# An antibody Fv against an Arcobacteraceae DUF5659 protein

## The starting design

The target was a DUF5659 domain-containing protein from Arcobacteraceae, possibly a single domain of it.

Target sequence: MNNKTTHLINILTQLLDGKKLSSIDIRASNSNQYFCTIKNNGIELIEVIKPNLTNRGYHLERRLNLSDDNLKKAKQYLDKLKGIV

Starting Fv: VH: DVQLQESGPSLVKPSQTLSLTCSVTGDSSRRFQWSWIRKFPGNRLEYMGYVLGGRITEYNPSLKSRISITRDTSKNQYYLDLNSVTTEDTATYYCANGSTHYWGQGTLVTVSA VL: DIVLTQSPATLSVTPGNSVSLSCRASQSVDNMLHWYQQKSHESPRLLIKYASESASGIPSRFRGRGRGTRFRLSINSVETEDFGMYFCQQTLGYNYTFGGGTKLEIK

In silico complex, binder last:
């Protein structure tokens, strides 16, 4: 399993636990790519602009849209990434 | 923080249905995945299954024919029903949130004639 | 099912010494391996998630390592409150499974 897939599994699992996540919560360079990959797989994220704590820049905070259809899509994608389709 | 409390009978007869309730307090409205785990005598842990959202479930294949995990959205409660129990179902039962970050205190259920 | 084999079954240690607990998976679970502590009359407590990431509020003396099929939990300078059962769990497969546990006891 490559590093990209491992990061996607980690992120999806936390989102399915109801957590809010941003690029500063992910220990990987260019972690915004993982959120983009999740959205490109038809999974709806609620994104809120937040100021960075340690500088004057900004980041996006993400959580799953709570509809049952979206939760099902997120779980199906997680299962595919784990190879248990 | 989320707090979980299991409740139900401590003694169930063989062939009956074991029914437990998990009562949840705290910010549970944002939690989607709720699990049941049991610990047998001799310290063996078994993951039983989960409910995700309101109705999406996945069960341990060894229990799939006799297990049901459900949610009552109006009461902030989650339920375990285990049909056709035997003495081998004697265990401490825990409910847990998400990837098992928060566990209830557990409830011992004995299956005995 | 993915079988997790923990060793040793029992580990006796004098407080202040360091120990390492082992968990081996029957097939690769990548980093989807988590460690729990359970003291007598308590619920399980998550220590380490995803092989090496400390759970919130866990003392730094607990460290996890590994990927694939071989994992370790290290406890540096064991304290008296650390005695109890330790379990590994994998969450890659359909059926999340636990290891048989290691009992950490006073020597």
């Amino acid at each position: 399993m490559n590093n990209k897939t491992t990061h996607l599994i980690n992120i999806l699992t936390q989102l399915l636990d109801g957590k809010k996540l941003s690029s500063i919560d992910i220990r990987a360079s260019n972690s915004n790519q993982y959120f983009c990959t999740i959205k490109n797989n038809g999974i709806e994220l609620i994104e809120v602009i937040k100021p960075n704590l340690t500088n004057r820049g900004y980041h996006l905070e993400r959580r799953l849209n709570l509809s049952d259809d979206n939760l099902k899509k997120a779980k199906q994608y997680l299962d595919k990434l784990k190879g248990i389709v | 923080d989320v707090q979980l409390q299991e409740s139900g009978p401590s003694l169930v007869k063989p062939s009956q249905t074991l029914s437990l309730t998990c009562s949840v307090t705290g910010d549970s409205s944002r939690r989607f995945q709720w699990s049941w785990i049991r610990k047998f005598p001799g310290n063996r842990l078994e993951y039983m299954g989960y409910v995700l959202g309101g109705r999406i479930t996945e069960y341990n294949p060894s229990l799939k024919s006799r297990i049901s995990i459900t949610r009552d959205t109006s009461k902030n409660q989650y339920y375990l029903d285990l049909n056709s129990v035997t003495t081998e179902d004697t265990a401490t039962y825990y409910c847990a949130n998400g990837s098992t970050h928060y566990w209830g205190q557990g409830t011992l259920v004995t299956v005995s004639a | 099912d993915i079988v997790l084999t923990q060793s040793p079954a029992t580990l006796s240690v004098t407080p202040g010494n360091s120990v390492s607990l082992s968990c081996r998976a029957s097939q690769s679970v990548d980093n989807m391996l988590h460690w729990y502590q359970q003291k007598s009359h308590e619920s399980p407590r998550l220590l380490i998630k995803y092989a090496s990431e400390s759970a919130s509020g866990i003392p730094s003396r607990f460290r996890g390592r590994g990927r694939g099929t071989r994992f370790r939990l290290s406890i540096n300078s064991v304290e008296t409150e650390d005695f109890g059962m330790y379990f590994c769990q994998q969450t890659l497969g359909y059926n999340y499974t636990f290891g048989g546990g290691t009992k950490l006891e006073i020597k």

All structures and effects on binding described here came from computation, not experiment. Binder residues carry H: (heavy) or L: (light), target residues have no prefix, and numbering is sequential along each chain.

The Fv lay across a largely helical surface. H:Phe32, H:Leu52 and H:Ile56 covered the region around Leu16, Leu66 and Leu71, flanked by salt bridges from H:Arg55 to Asp68 and H:Glu58 to Lys75. H:Ser99 hydrogen-bonded to Asp17. The light chain met the N-terminal helix at Thr6, Ile9 and Asn10 and reached Lys82 and Ile84. Each candidate was compared with the working design, the best up to that point.

## CDR-H1 and the target's leucine patch

H:Phe32Tyr/L:Glu53His left predicted binding essentially unchanged and was not kept. H:Phe32 had rested against Gly18, Leu66 and Leu71, while L:Glu53 had no stable partner. The candidate could not be placed reliably, so its contacts were unknown.

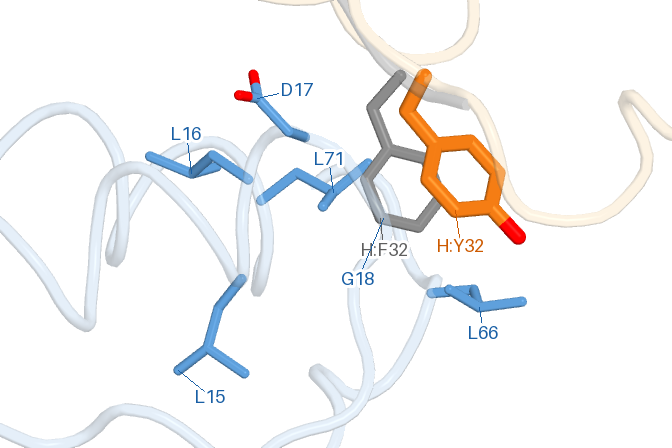
H:Phe32Tyr near Gly18, Leu66 and Leu71, with the old side chain gray, the new one orange and target residues blue. In every panel, a dashed line is a polar contact in that particular model; only those that persist from model to model count as bonds in the text.

H:Arg31Ser/H:Phe32Pro greatly improved predicted binding and became the working design. Where arginine had only grazed Asp17 and Gly18, serine hydrogen-bonded to the side chain and backbone of Asp17. Proline retained Leu66 and Leu71 and added Leu16 and Asp17. The H:Arg55 salt bridge was lost, but H:Arg30 no longer lay near the like-charged Arg63. Smaller residues may have let the loop settle closer, although the two changes were not separated.

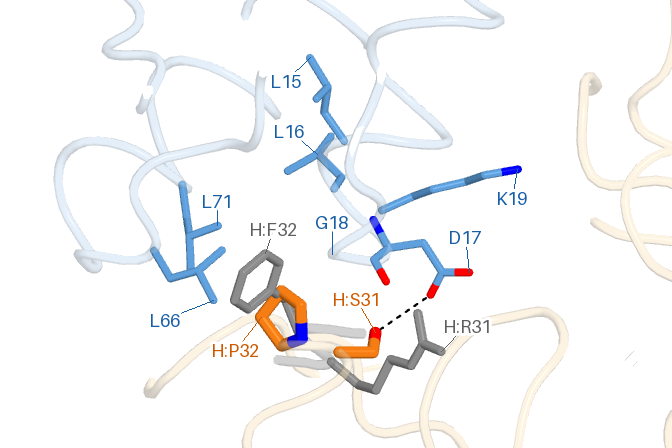
H:Arg31Ser/H:Phe32Pro beside Leu16, Asp17, Leu66 and Leu71.

H:Pro32Tyr was predicted to destabilize the complex severely, and no dependable pose emerged. This single change suggested that compact, rigid proline suited the leucine patch better than a bulky ring with a polar tip.

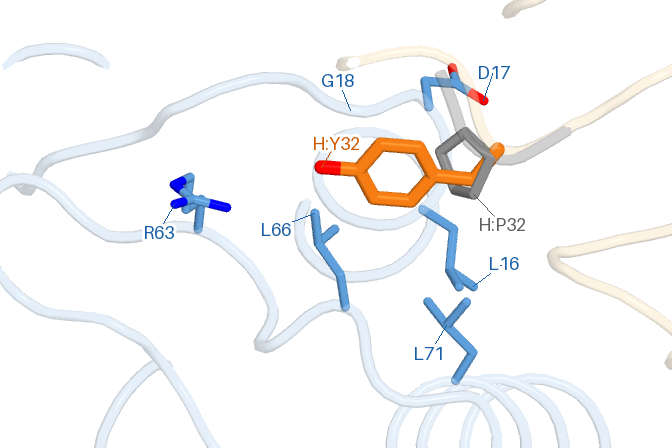
H:Pro32Tyr near Leu16, Asp17, Leu66 and Leu71.

## The light-chain loops and neighboring heavy-chain sites

With H:Leu52Ala/L:Tyr50Leu, computed binding went down sharply. H:Leu52 had covered Leu16 and Leu71, and L:Tyr50 had lain against Gln14 and Lys19. Both replacements offered less surface for packing, but the uncertain pose and paired changes left the cause open.

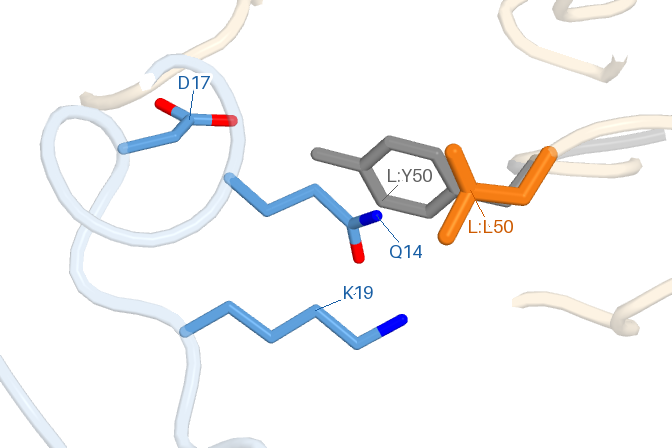
L:Tyr50Leu near Gln14, Asp17 and Lys19, with the candidate overlaid on the earlier pose.

L:Met32Leu gave a better predicted binder and was carried forward. Leucine preserved methionine's packing against Asn10 and Thr13 and also reached Gln14, while L:Tyr50 gained a hydrogen bond to Asp17. The branched, less flexible side chain probably fitted this helical face more snugly.

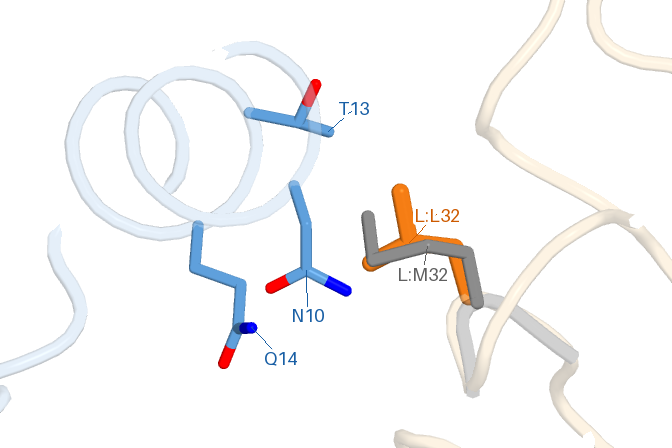
L:Met32Leu against Asn10, Thr13 and Gln14.

L:Tyr94Lys made little difference to predicted binding and was set aside. Tyrosine had packed against Lys82 and hydrogen-bonded to its backbone, whereas lysine leaned on Ile84, apparently an even exchange.

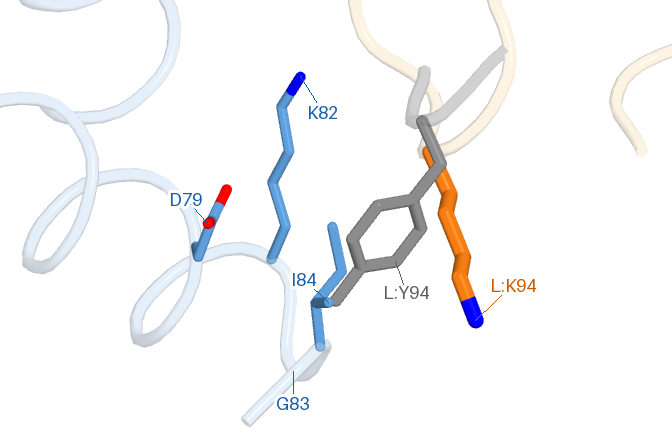
L:Tyr94Lys near Lys82 and Ile84.

H:Pro32Phe/H:Gln33Ser reduced predicted binding. Phenylalanine still covered the leucine patch, but serine did not replace glutamine's hydrogen bond to the Leu16 backbone. H:Ser31 and H:Ser99 also lost hydrogen bonds to Asp17, so weakened polar anchoring was a plausible cause.

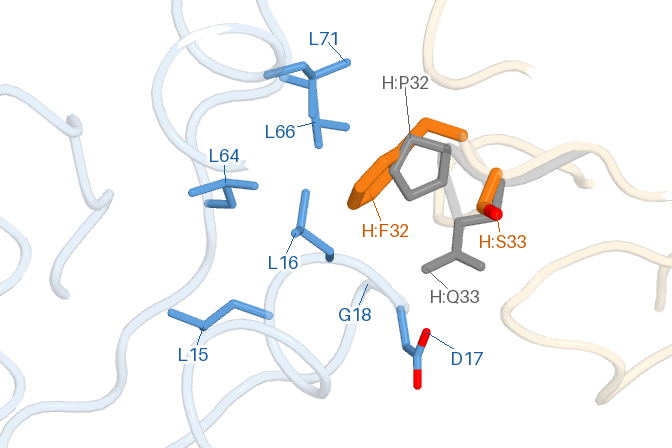
H:Pro32Phe/H:Gln33Ser beside Leu16, Asp17, Leu66 and Leu71.

H:Ser31Ile/H:Gly53Ser/L:Asp30Val produced a much poorer predicted binder. Isoleucine, lacking a hydroxyl, gave up the hydrogen bonds to Asp17. Valine touched Met1 in place of the bond from L:Asp30 to Asn10, and H:Ser53, like glycine, only brushed Asp68 and Leu71. Either polar loss could have contributed.

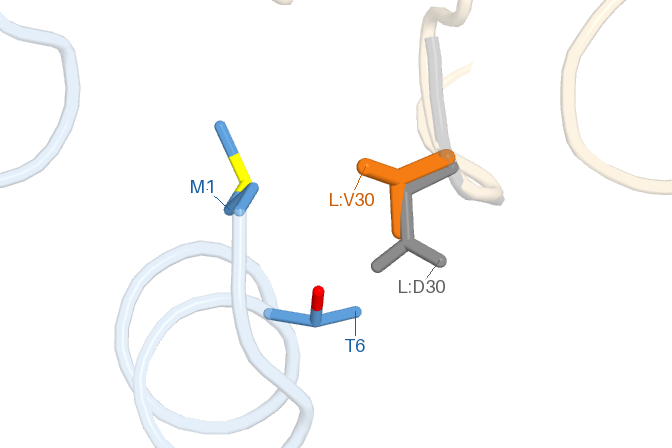
L:Asp30Val near Met1 and Thr6, with the previous binder overlaid on the new pose.

For L:Asp30Asn/L:Asn31Ser, computed binding fell steeply and the pose was unresolved. Both original residues had hydrogen-bonded to Asn10. Since their replacements were also polar, charge or precise reach may have mattered here.

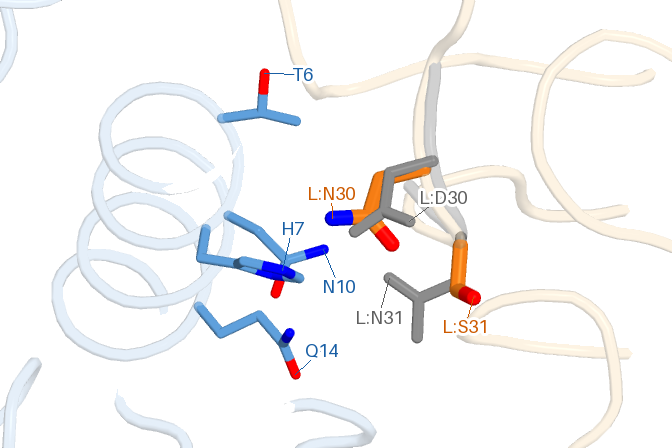
L:Asp30Asn/L:Asn31Ser near Thr6, Asn10 and Gln14, with the candidate overlaid on the earlier pose.

## Asp17 and the surface facing CDR-L3

H:Gln33Arg/H:Thr100Arg/L:Leu92Phe was predicted to stabilize the complex and became the working design. H:Arg33 replaced glutamine's backbone hydrogen bond with packing on Leu16 and a salt bridge to Asp17. H:Arg100 also paired with Asp17, which threonine had scarcely reached, while H:Ser31 lost its bonds there. L:Phe92 kept leucine's contacts with Ile9 and Lys82 and extended to Met1 and Thr6. Charge pairing and broader packing could both have helped, but their shares were unknown.

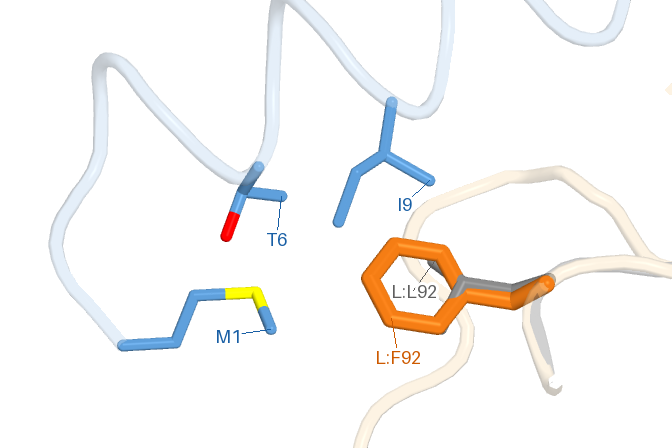
L:Leu92Phe against Met1, Thr6 and Ile9.

L:Tyr94Lys, made in this new background, left predicted binding about level and was not adopted. Both side chains rested on Ile84, suggesting that lysine's aliphatic stem could stand in for the ring.

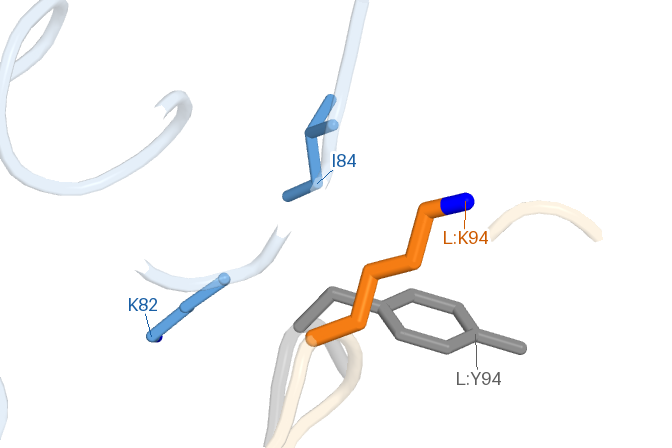
L:Tyr94Lys beside Lys82 and Ile84.

Predicted binding was effectively unchanged by L:Tyr50Leu/L:Phe92Trp/L:Tyr94Trp, and the working design stayed. L:Leu50 kept Gln14 but lost Lys19 and the hydrogen bond to Asp17. L:Trp92 exchanged packing on Thr6 for Lys82, and L:Trp94 added Val85 and a hydrogen bond to Asp79. Heavy-chain packing on Lys75 diminished, so gains and losses may have canceled.

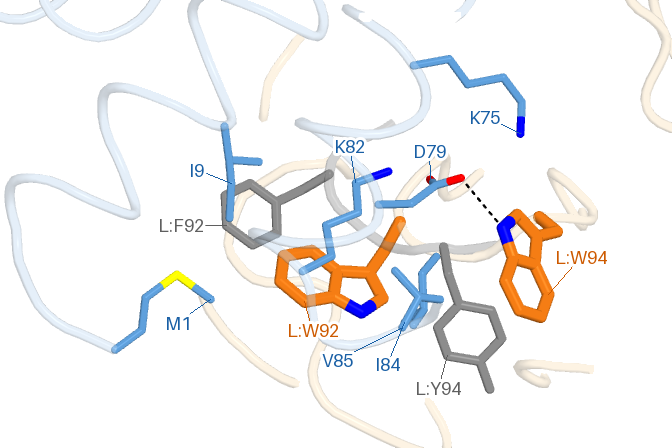
L:Phe92Trp/L:Tyr94Trp near Met1, Ile9, Asp79, Lys82, Ile84 and Val85.

H:Arg30Lys/L:Leu32Ile/L:Tyr94Asn lowered computed binding. H:Lys30 remained as marginal to Leu66 as arginine had been. Isoleucine, which branches nearer the backbone than leucine, only skimmed Asn10 and Thr13, and the short asparagine lost Ile84. Looser light-chain packing was a likely explanation.

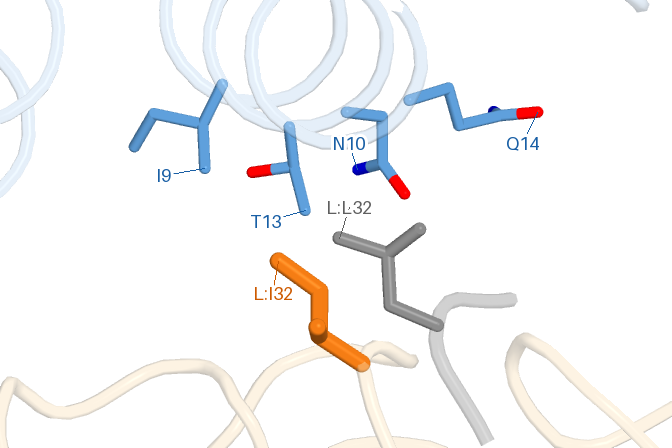
L:Leu32Ile near Ile9, Asn10, Thr13 and Gln14.

H:Arg33Glu/L:Phe92Leu was predicted to destabilize the complex strongly. The pose shifted, with H:Glu33 pairing with Lys75 in place of arginine's bridge to Asp17, and H:Glu58 losing its own bridge to Lys75. L:Leu92 made only glancing contacts. Charge reversal beside an aspartate and the missing aromatic ring could each have loosened the fit.

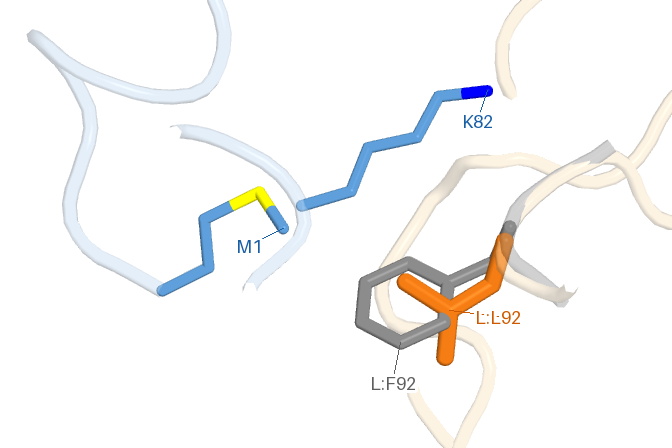
L:Phe92Leu near Met1 and Lys82, with the previous binder overlaid on the new pose.

## CDR-H2 and the edges of the interface

H:Ile56Tyr made a poorer predicted binder. Isoleucine had packed against Leu71, Lys72 and Lys75, whereas tyrosine kept only Lys75 and hydrogen-bonded to Asp79. The new bond apparently did not repay the lost nonpolar contact.

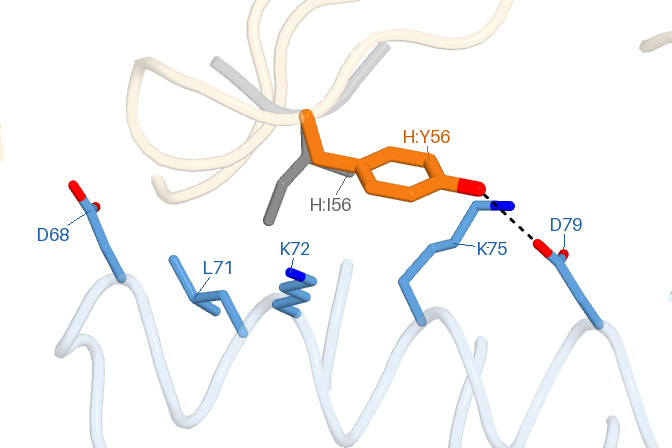
H:Ile56Tyr near Leu71, Lys72, Lys75 and Asp79.

With H:Arg30Ser, computed binding hardly moved, and the change was not retained. Both residues made only slight contact near Leu66, consistent with a peripheral position.

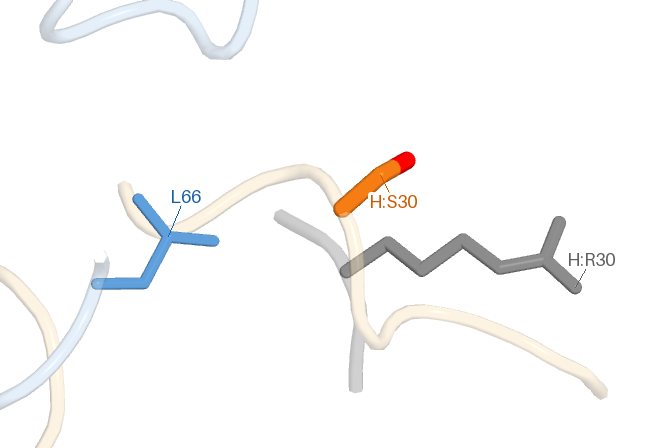
H:Arg30Ser near Leu66.

H:Glu58Lys/H:Arg100Lys/L:Tyr94Thr greatly reduced predicted binding and yielded no trustworthy pose. The original residues had engaged Lys75, Asp17 and Ile84, respectively. Replacing a salt-bridging glutamate with lysine would be expected to repel Lys75, although the other changes may also have contributed.

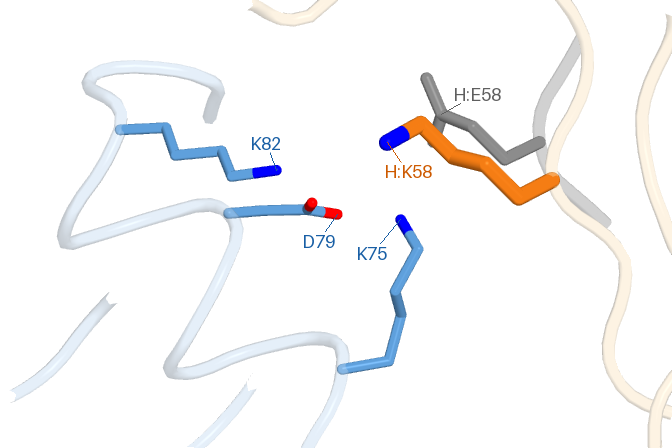
H:Glu58Lys near Lys75, Asp79 and Lys82, with the candidate overlaid on the earlier pose.

## The resulting interface

The best design combined H:Arg31Ser/H:Phe32Pro/H:Gln33Arg/H:Thr100Arg with L:Met32Leu/L:Leu92Phe. It was a far better predicted binder than the starting Fv, and its interface was modelled with confidence.

Best design: VH: DVQLQESGPSLVKPSQTLSLTCSVTGDSSRSPRWSWIRKFPGNRLEYMGYVLGGRITEYNPSLKSRISITRDTSKNQYYLDLNSVTTEDTATYYCANGSRHYWGQGTLVTVSA VL: DIVLTQSPATLSVTPGNSVSLSCRASQSVDNLLHWYQQKSHESPRLLIKYASESASGIPSRFRGRGRGTRFRLSINSVETEDFGMYFCQQTFGYNYTFGGGTKLEIK

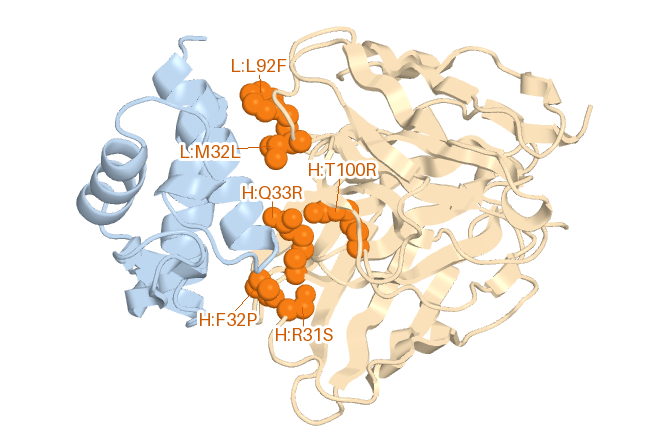
The whole final complex, with the target pale blue, the binder pale orange and side chains differing from the start shown as orange spheres.

The predictions favored compact nonpolar residues over the Leu16, Leu66 and Leu71 patch, namely H:Pro32, H:Leu52 and H:Ile56. Along the N-terminal helix they favored leucine at L:32, an aromatic ring at L:92, and L:Asp30 and L:Asn31 as hydrogen-bond partners for Asn10. Complementary charges completed the modelled interface, with H:Arg33 and H:Arg100 at Asp17, H:Glu58 at Lys75 and L:Glu53 at Lys19. H:30 tolerated serine, and L:94 tolerated lysine.

Single changes argued against tyrosine at H:32 or H:56. Combined changes, which were less conclusive, argued against reversing the charge at H:33 or H:58, disturbing the partners of Asn10, or leaving Asp17 with fewer polar partners.